# Interface mutations in a minibinder against a Planococcaceae 8-oxo-dGTP diphosphatase

## The starting interface

The starting design was a 70-residue helical minibinder, modelled with its first and fourth helices against an 8-oxo-dGTP diphosphatase from Planococcaceae. All structures and binding effects described here were predictions, and experiments might show otherwise.

Target sequence: MKYIDLNGIECELSFEKGSFPAPCRHVLVVCKFGGQWVLTKHKERGLEFPGGKAEPGESLQQAAIREVYEETGTVVAELEWFAEYRVNTEQPFCKTVFIAKALRVEEISLMETTGIVLKGKLEPDNSYSFLMRDDGMKAIMKKVEHLGKWSD

Starting binder sequence: MKEAFRILIRHIKELMAATPERNADVLVNRLMGNPRNKREMGGFPPQWTRDQLRALAKVMIEEDAEAKAQ

Folding the sequences together gives this model.
């Protein structure tokens, strides 16, 4: 699926692993806790799913567990690869989308102001990051919401 | 926070290299009982629970199995 993001950048989304030859060193984690979506608040972008770049020697799955915990205090219980998408900037890069179920949320020190924001329903408005409002994210969430694992 | 994760990943890798054991609870029990881990991390951080260690170990067990299948 090809689309233009809200910054005018061409992107391509795939639900098939290994679709892009470019390095996929970034993760994004669609995480749910007790029927609620786990978000973080980025100082500049607004509300978004937790994520970031894998560290040297760290797998993407390891990075996903770390980033969710660092940004929200959330302990991941289940983690599955879900999608990947390419961002066609001047130096193209890929992001890996994981879906996750949380076991619990721990209190952590968030010295830079970001913390957990729990939402029962995703209805993105201008308080949400542009990353949450493009056609790629809409396609991801539509497919995730048709999965039976979120009903428990 | 990143430093603690790197240390744990290294220790899990070392443990998995030293034993054929691939049960997450068994590996976590050995990890939590090892005095070396306490010394290198300055003690177990309050937010590092058995459940978080298990989650990391489970992922690394799956990655190890995938690597051996290649």
């Amino acid at each position: 699926m090809k689309y233009i993001d809200l910054n005018g950048i061409e992107c391509e989304l795939s639900f098939e692993k290994g679709s892009f030859p470019a390095p996929c060193r970034h993760v994004l984690v669609v995480c749910k806790f007790g029927g609620q979506w786990v978000l973080t608040k980025h100082k500049e972008r607004g509300l978004e799913f937790p994520g970031g770049k894998a560290e040297p020697g760290e797998s993407l799955q390891q990075a996903a567990i770390r980033e969710v915990y660092e940004e929200t205090g959330t302990v991941v219980a289940e983690l599955e690869w879900f999608a990947e998408y390419r961002v066609n900037t001047e130096q193209p890069f890929c992001k890996t989308v994981f879906i996750a179920k949380a076991l619990r949320v721990e209190e952590i020190s968030l010295m830079e102001t970001t913390g957990i924001v729990l939402k029962g329903k995703l209805e993105p408005d201008n308080s949400y990051s542009f990353l949450m409002r493009d056609d790629g994210m809409k396609a991801i969430m539509k497919k995730v919401e048709h999965l039976g694992k979120w009903s428990d | 926070m990143k430093e603690a994760f790197r240390i744990l990943i290294r220790h899990i890798k070392e443990l998995m290299a030293a034993t054929p054991e691939r049960n997450a609870d068994v590996l976590v029990n050995r990890l939590m009982g090892n005095p070396r881990n306490k010394r290198e991390m300055g003690g177990f951080p309050p937010q590092w629970t058995r459940d978080q260690l298990r989650a990391l170990a489970k992922v690394m067990i799956e990655e190890d199995a995938e690597a051996k299948a290649q």

The site centred on a target helix bearing Q61, Q62, I65, R66, Y69 and E70, flanked by loops and strands. At the binder's N-terminus, M1 lay against target Y69 and E70. In binder helix 1, K2 and R6 formed salt bridges with target E55, F5 rested on target R66 and Y69, and I9 met target Q62.

In binder helix 4, Q47 and Q52 contacted target Y69, while T49 and D51 reached the target strand carrying L103 and R104. Further along, binder L56 and M60 lay against target Q62, V59 covered target Q61 and I65, and E63 hydrogen-bonded to target S59 and Q62. Each variant was made by mutating the running best, initially this design.

## The binder N-terminus and the far end of helix 4

With K2L applied, predicted binding to the target was reduced. Binder K2 had lain against target E55 and R66, pairing with the former while sitting close to the like charge of the latter. Leucine removed both the attraction and the possible repulsion, and the variant could not be placed reliably on the target. An uncharged, greasy side chain was probably a poor match for this charged patch, and K2 was retained.

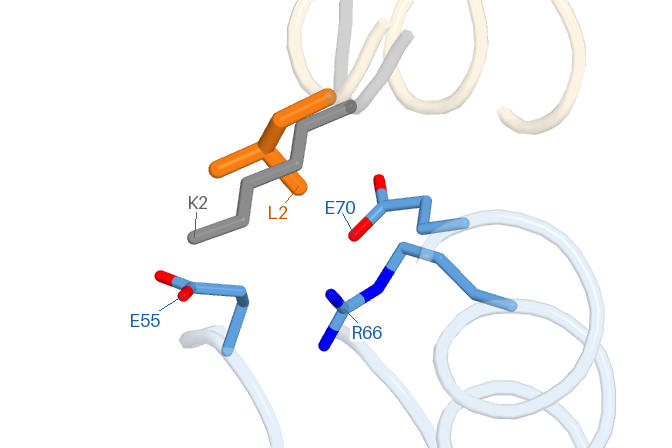
The K2L site with target E55, R66 and E70, showing the old side chain in gray, the new one in orange and target residues in blue. These views use one predicted model apiece and draw its polar contacts as dashes; the text follows the consensus of the predictions, so the two can differ.

Computationally, the binder carrying M1R bound comparably to the running best. Methionine had rested on target Y69 and E70, whereas arginine found no lasting partner. Elsewhere, binder W48 came against target R66, binder Q52 hydrogen-bonded to the backbone of target I65, and binder D51 approached the like charge of target E106. Binder I9 lost its contact with target Q62, and binder T49 its hydrogen bond to target R104. These changes may have offset one another, and the mutation was not kept.

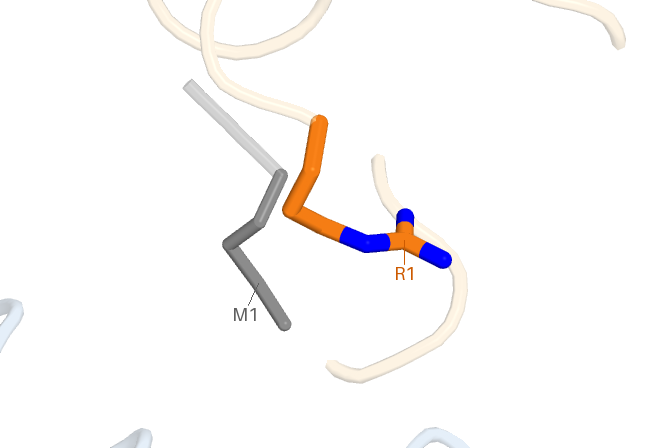
The M1R site, with the earlier binder superimposed on the new pose and no target residue near enough to draw.

As a result of K58A, modelled affinity toward the target was neither gained nor lost. Binder K58, in helix 4, had only grazed target A77, and alanine made no persistent contact. Binder L56 moved from target Q62 to I65, and binder M1 left target Y69. The lysine appeared to contribute little in this background, and the running best was unchanged.

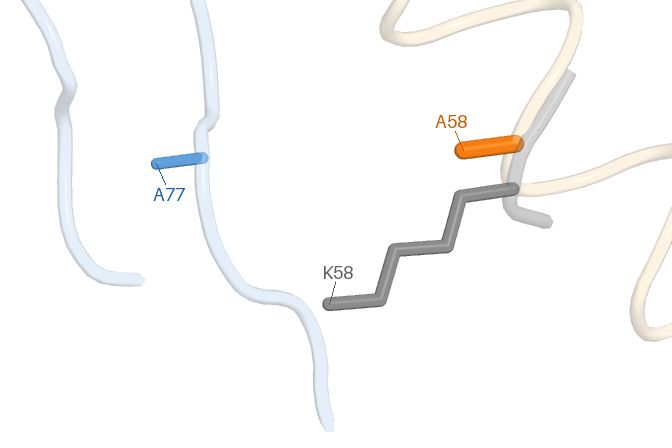
The K58A site with target A77.

For E63L, predicted binding deteriorated versus the running best. The binder glutamate had hydrogen-bonded to target S59 and Q62, where a loop led into the central helix. A carboxylate can accept hydrogen bonds from hydroxyl and amide groups, whereas a leucine side chain cannot. That difference plausibly explained why the variant had no well-defined binding mode, and it was set aside.

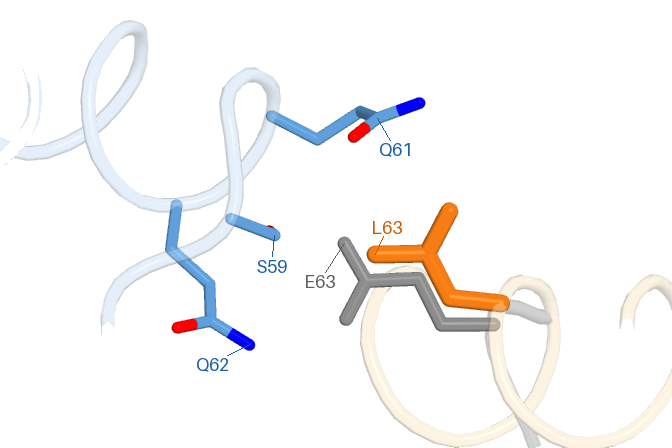
E63L superimposed on the earlier design's pose, with target S59, Q61 and Q62.

When V59N was compared with the running best, the computed outcome was negative for binding. Binder V59 had presented a small nonpolar surface to target Q61 and I65, and with asparagine the arrangement of the complex became uncertain. Burying a polar amide against isoleucine probably cost hydration without supplying a suitable partner. Valine was retained.

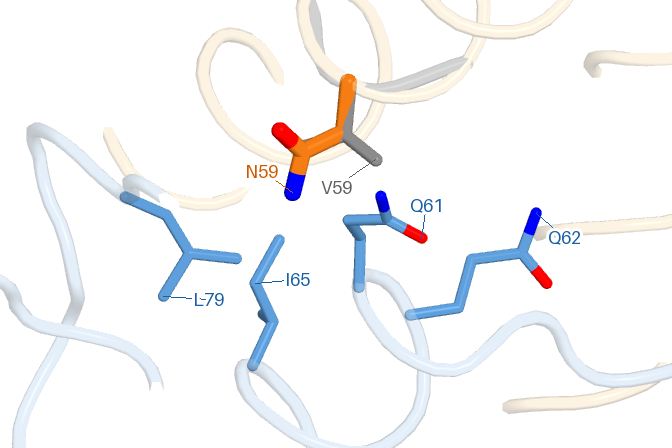
V59N superimposed on the earlier design's pose, with target Q61, Q62, I65 and L79.

## Binder helix 1 and the polar contacts around target Q62

With K2H+F5R applied, binding was predicted to be reduced. Binder K2 had supplied a salt bridge to target E55, and F5 had laid its ring against target R66 and Y69. No dependable pose emerged for the variant. Histidine is shorter than lysine and mostly neutral, and arginine at position 5 could have been repelled by target R66, but the two effects could not be separated. Neither mutation was kept.

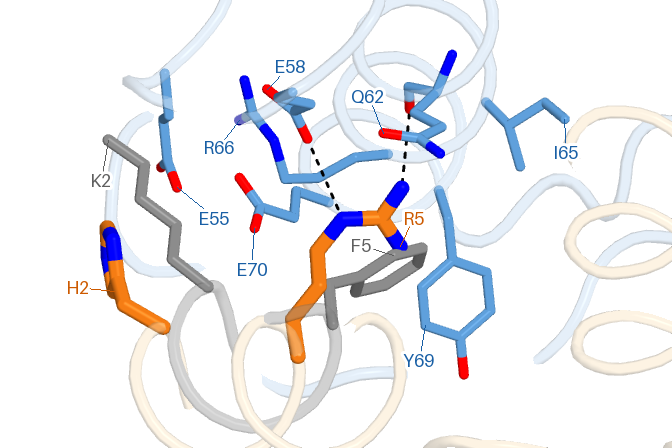
The K2H+F5R sites with target residues including E55, R66, Y69 and E70.

Computationally, the binder carrying M1S bound unfavorably compared with the running best. Serine offered little to replace the methionine surface against target Y69 and E70, and the binder's position was no longer well determined. Because M1R had given up the same contacts without penalty, their loss alone did not explain the result. A long side chain may have mattered at this position, and M1 stayed.

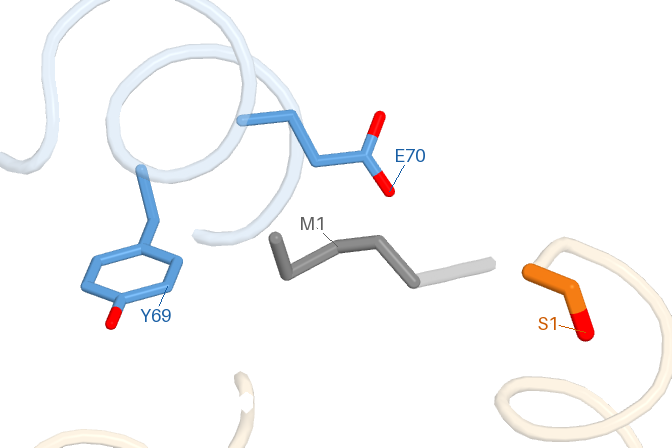
The M1S site with target Y69 and E70.

F5I produced neither a gain nor a loss in predicted affinity. It replaced the ring that had rested on target R66 and Y69 with a branched aliphatic group, suggesting that nonpolar bulk might partly substitute for aromaticity. That reading was tentative, since the variant's pose was too uncertain for new contacts to be assigned. The mutation was not carried forward.

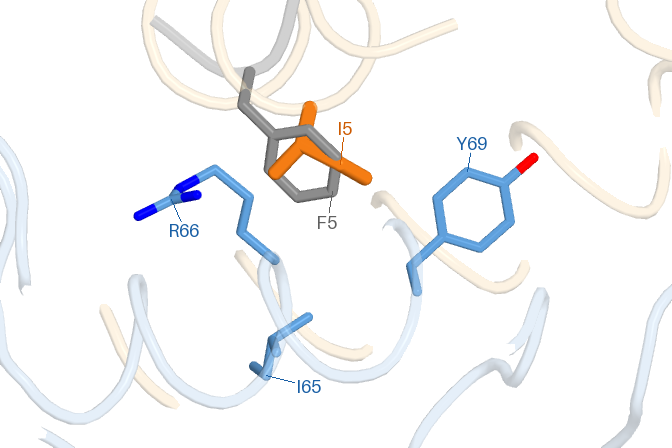
The F5I site with target I65, R66 and Y69.

For R6E+E63N, modelled binding deteriorated versus the running best. The first mutation reversed a binder charge that had paired with target E55. The second shortened and neutralized the side chain that had hydrogen-bonded to target S59 and Q62. The variant lacked a reliable placement, and either change could have been responsible. Both were discarded.

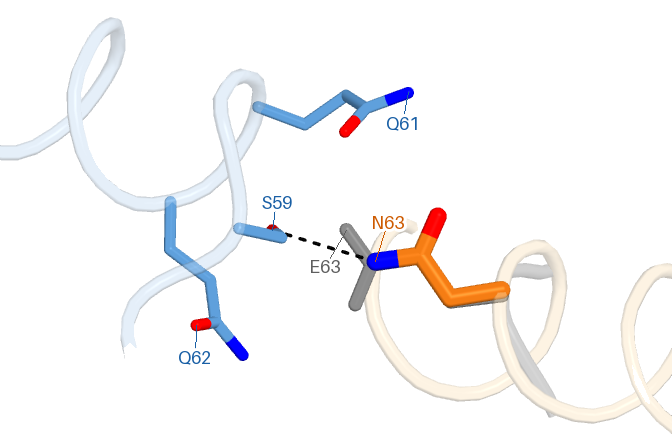
The E63N site of R6E+E63N, with target S59, Q61 and Q62.

Set against the running best, F5K gave a negative computed outcome for binding. The phenylalanine that had covered target R66 and Y69 gave way to a flexible cation, and no clear pose was obtained. Together with the tolerated isoleucine and the unfavorable variant containing F5R, this suggested that binder position 5 suited a nonpolar group better than a positive charge beside target R66. The starting design remained the running best.

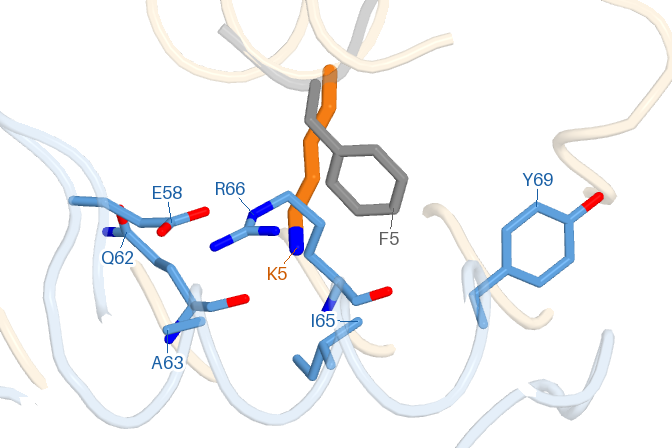
F5K superimposed on the earlier design's pose, with target residues including Q62, I65, R66 and Y69.

With K13E applied, predicted binding to the target was greatly enhanced. Binder K13, in helix 1, had only brushed target G57, and the glutamate had no stable target contact. Elsewhere, binder W48 gained a hydrogen bond to target Y69, and binder L56 settled against target I65. Binder Q47 and Q52 lost their contacts with target Y69, and binder T49 lost its hydrogen bond to target R104. The charge reversal may have acted through the binder's own electrostatics or its seating, but local contacts did not explain so large an effect. This variant became the running best.

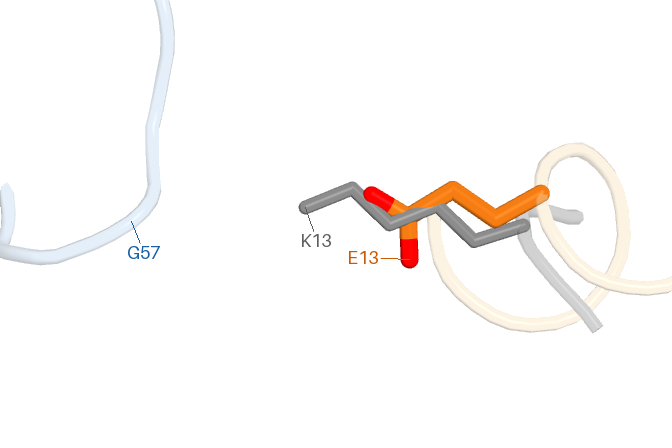
The K13E site with target G57.

Computationally, the binder carrying E63N bound far less favorably than the new running best. Separated here from R6E, the mutation was enough by itself to leave the complex poorly defined. Asparagine can form hydrogen bonds, so polarity alone appeared insufficient to replace the bonds from binder E63 to target S59 and Q62. As with E63L, the missing feature was probably the glutamate's charge, its reach or both. E63 was retained.

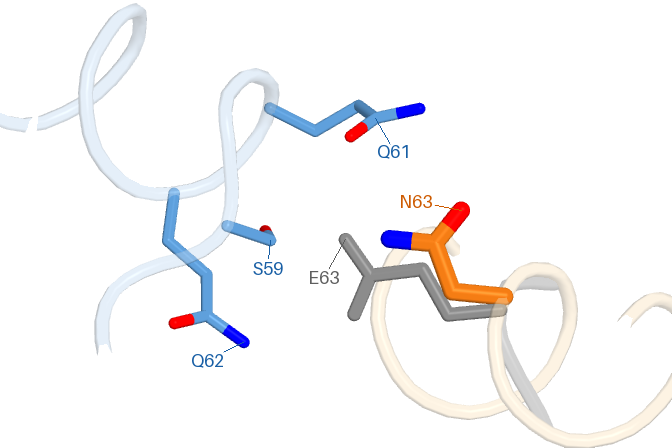
E63N superimposed on the earlier design's pose, with target S59, Q61 and Q62.

## Binder helix 4 along the target helix and strands

As a result of T49V, the binder gained predicted affinity toward the target. Binder T49, near the start of helix 4, no longer held a consistent target contact in the running best, and valine made none either. The new contact arose further along the helix, where binder A55 met target I65. Exchanging a hydroxyl for a methyl group may have adjusted how the helix sat, an indirect effect at most. T49V was carried forward with K13E.

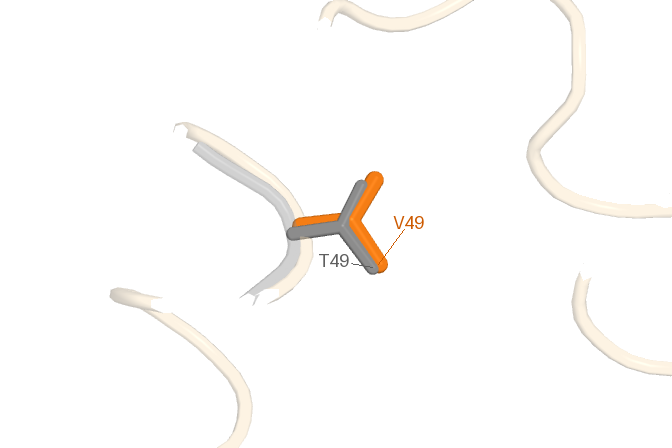
The T49V site, with no target residue near enough to draw.

For K2R+E63R, computed binding deteriorated sharply versus the running best. By this stage, binder K2 lay against target E55 and R66 but formed its salt bridge with target E70, and binder E63 hydrogen-bonded to target S59, Q61 and Q62. The variant could not be positioned with confidence. Charge reversal at position 63 was a plausible cause given the earlier single mutations there, although a contribution from K2R could not be excluded. Neither was kept.

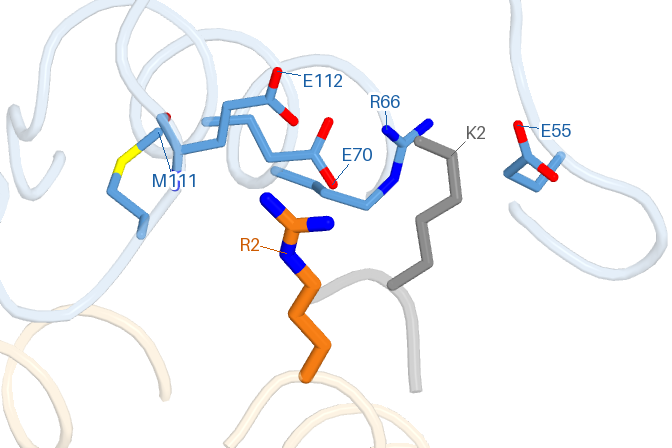
The K2R site of K2R+E63R superimposed on the earlier design's pose, with target residues including E55, R66 and E70.

When I9L+A55Y was compared with the running best, the computed outcome was strongly negative for binding. Binder I9 had contacted target Q62, and A55 had fitted against target I65, but the variant yielded no trustworthy pose. Tyrosine may have been too large for a place where the helices approached closely, or leucine may have altered the fit of helix 1. Neither mutation was tested alone, and both were dropped.

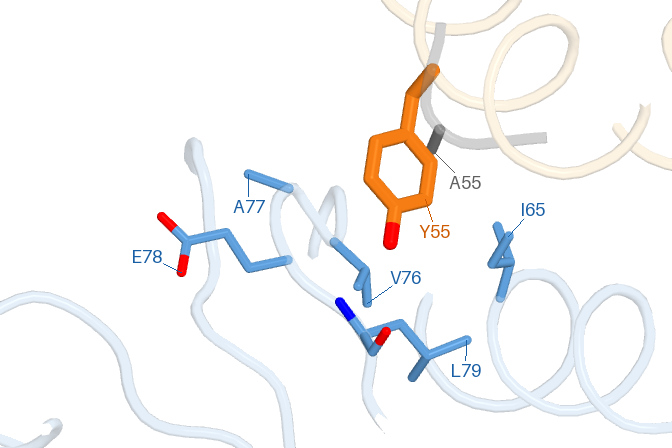
The A55Y site of I9L+A55Y, with target I65, V76, A77, E78 and L79.

With P45T+D51E applied, modelled binding to the target was enhanced. Binder P45, in the loop before helix 4, had touched target L110, whereas threonine held no lasting contact. Binder D51 had lain against target L103 and R104 and formed a salt bridge with the latter. Glutamate preserved that bridge while resting on target V75 and L103. Its extra methylene may have suited these nonpolar strand residues, though replacing the loop proline could also have helped. Both mutations joined the running best.

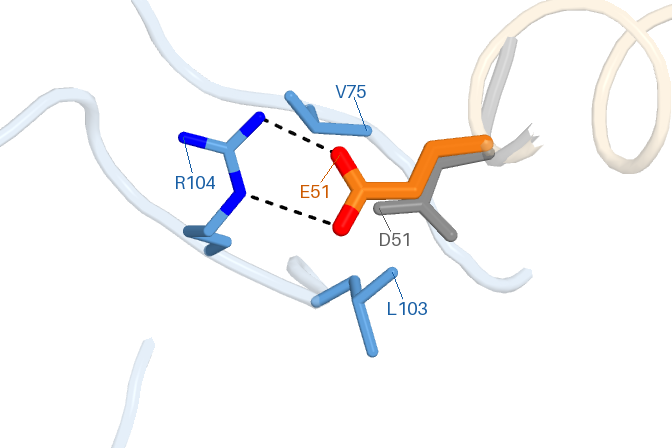
The D51E site of P45T+D51E, with target V75, L103 and R104.

Computationally, the binder carrying E51W+E66A bound much less favorably than the running best. Tryptophan at binder position 51 covered target V75, L103 and R104 but could not keep the salt bridge to R104. Binder E66 had made only glancing contact with target K17, and alanine had no regular partner. Added bulk apparently did not compensate for the lost charge pair, although E66A may have shared responsibility. The variant was not retained.

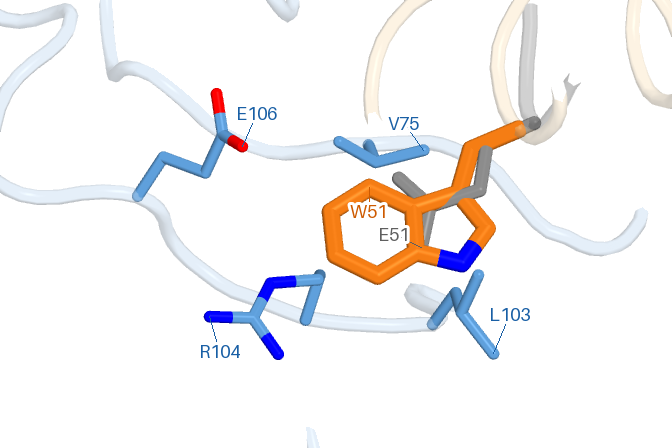
The E51W site of E51W+E66A, with target V75, L103, R104 and E106.

## The two ends of the target helix

As a result of K2R+E63D, predicted affinity toward the target fell. Arginine at binder position 2 still lay against target E55 and R66, but its salt bridge went to target E55 instead of E70. Aspartate at binder position 63 kept the hydrogen bond to target Q61 and lost those to S59 and Q62. Since both charges were conserved, side-chain geometry probably mattered, with aspartate seemingly too short to span the site. The loss could not be assigned to either mutation alone, and neither was kept.

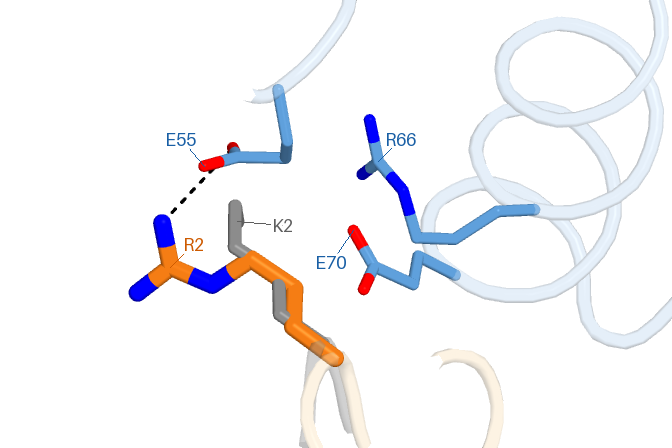
The K2R site of K2R+E63D, with target E55, R66 and E70.

For M1H+I9S, predicted binding deteriorated markedly versus the running best. Histidine did not maintain the contacts of binder M1 with target Y69 and E70, while serine replaced the packing of binder I9 against target Q62 with a hydrogen bond. The binder shifted, and its E63 gained a salt bridge with target K17. It also lost the bridge from K2 to target E70, the contact of A55 with target I65, and a hydrogen bond that K58 had by then formed to the backbone of target A77. The new polar contacts seemed a poor exchange for the earlier fit, though the roles of the two mutations were unresolved. Both were discarded.

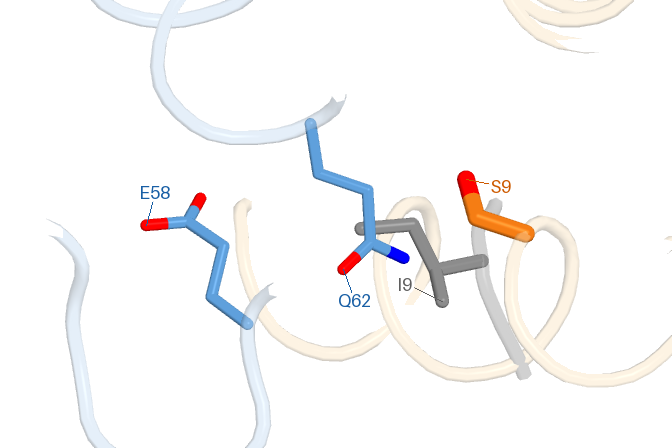
The I9S site of M1H+I9S, with target E58 and Q62.

## The resulting interface

The best design overall was K13E+P45T+T49V+D51E. It was predicted to bind far better than the starting design, and its interface was modelled with confidence.

Final binder sequence: MKEAFRILIRHIEELMAATPERNADVLVNRLMGNPRNKREMGGFTPQWVREQLRALAKVMIEEDAEAKAQ

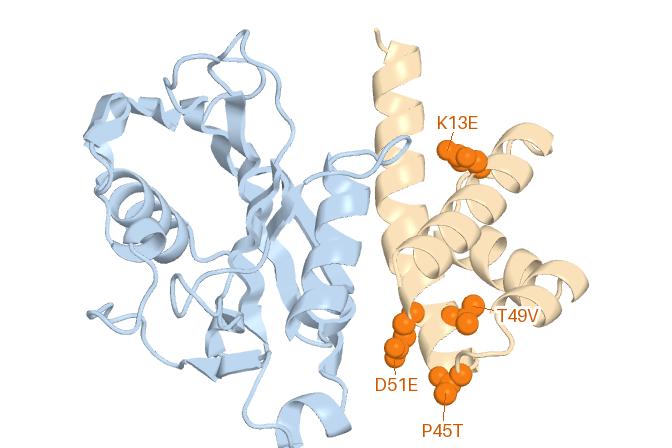
The whole final complex, with the target in pale blue, the binder in pale orange and side chains that differ from the start as orange spheres.

## What the target asked of a binder

The predictions favored a mostly nonpolar binder face along the target helix. Binder F5 covered target I65, R66 and Y69, and binder I9, A55, L56, V59 and M60 gathered around target Q61, Q62 and I65, with V59 also reaching target L79. Single mutations supported nonpolar side chains most directly at binder positions 5 and 59. The case for isoleucine at 9 and a small residue at 55 rested on paired mutations.

Around that face, the predictions favored long side chains with specific partners: glutamate at binder position 63 for target S59, Q61 and Q62, lysine at 2 for target E55 or E70, and an acidic residue at 51, glutamate in the best design, for target R104. Binder M1 and W48 against target Y69, and K58 at the backbone of target A77, completed the rim. Glutamate at binder position 13 and valine at 49 were also favored despite lacking stable target contacts, so positions beside the interface merited attention too.

The predictions argued against serine at binder position 1, leucine at 2, a positive charge at 5, a polar amide at 59, and every tested replacement of E63, most clearly leucine and asparagine. Bulky aromatics at 51 or 55 and serine at 9 also warranted caution, although each was examined only alongside another mutation.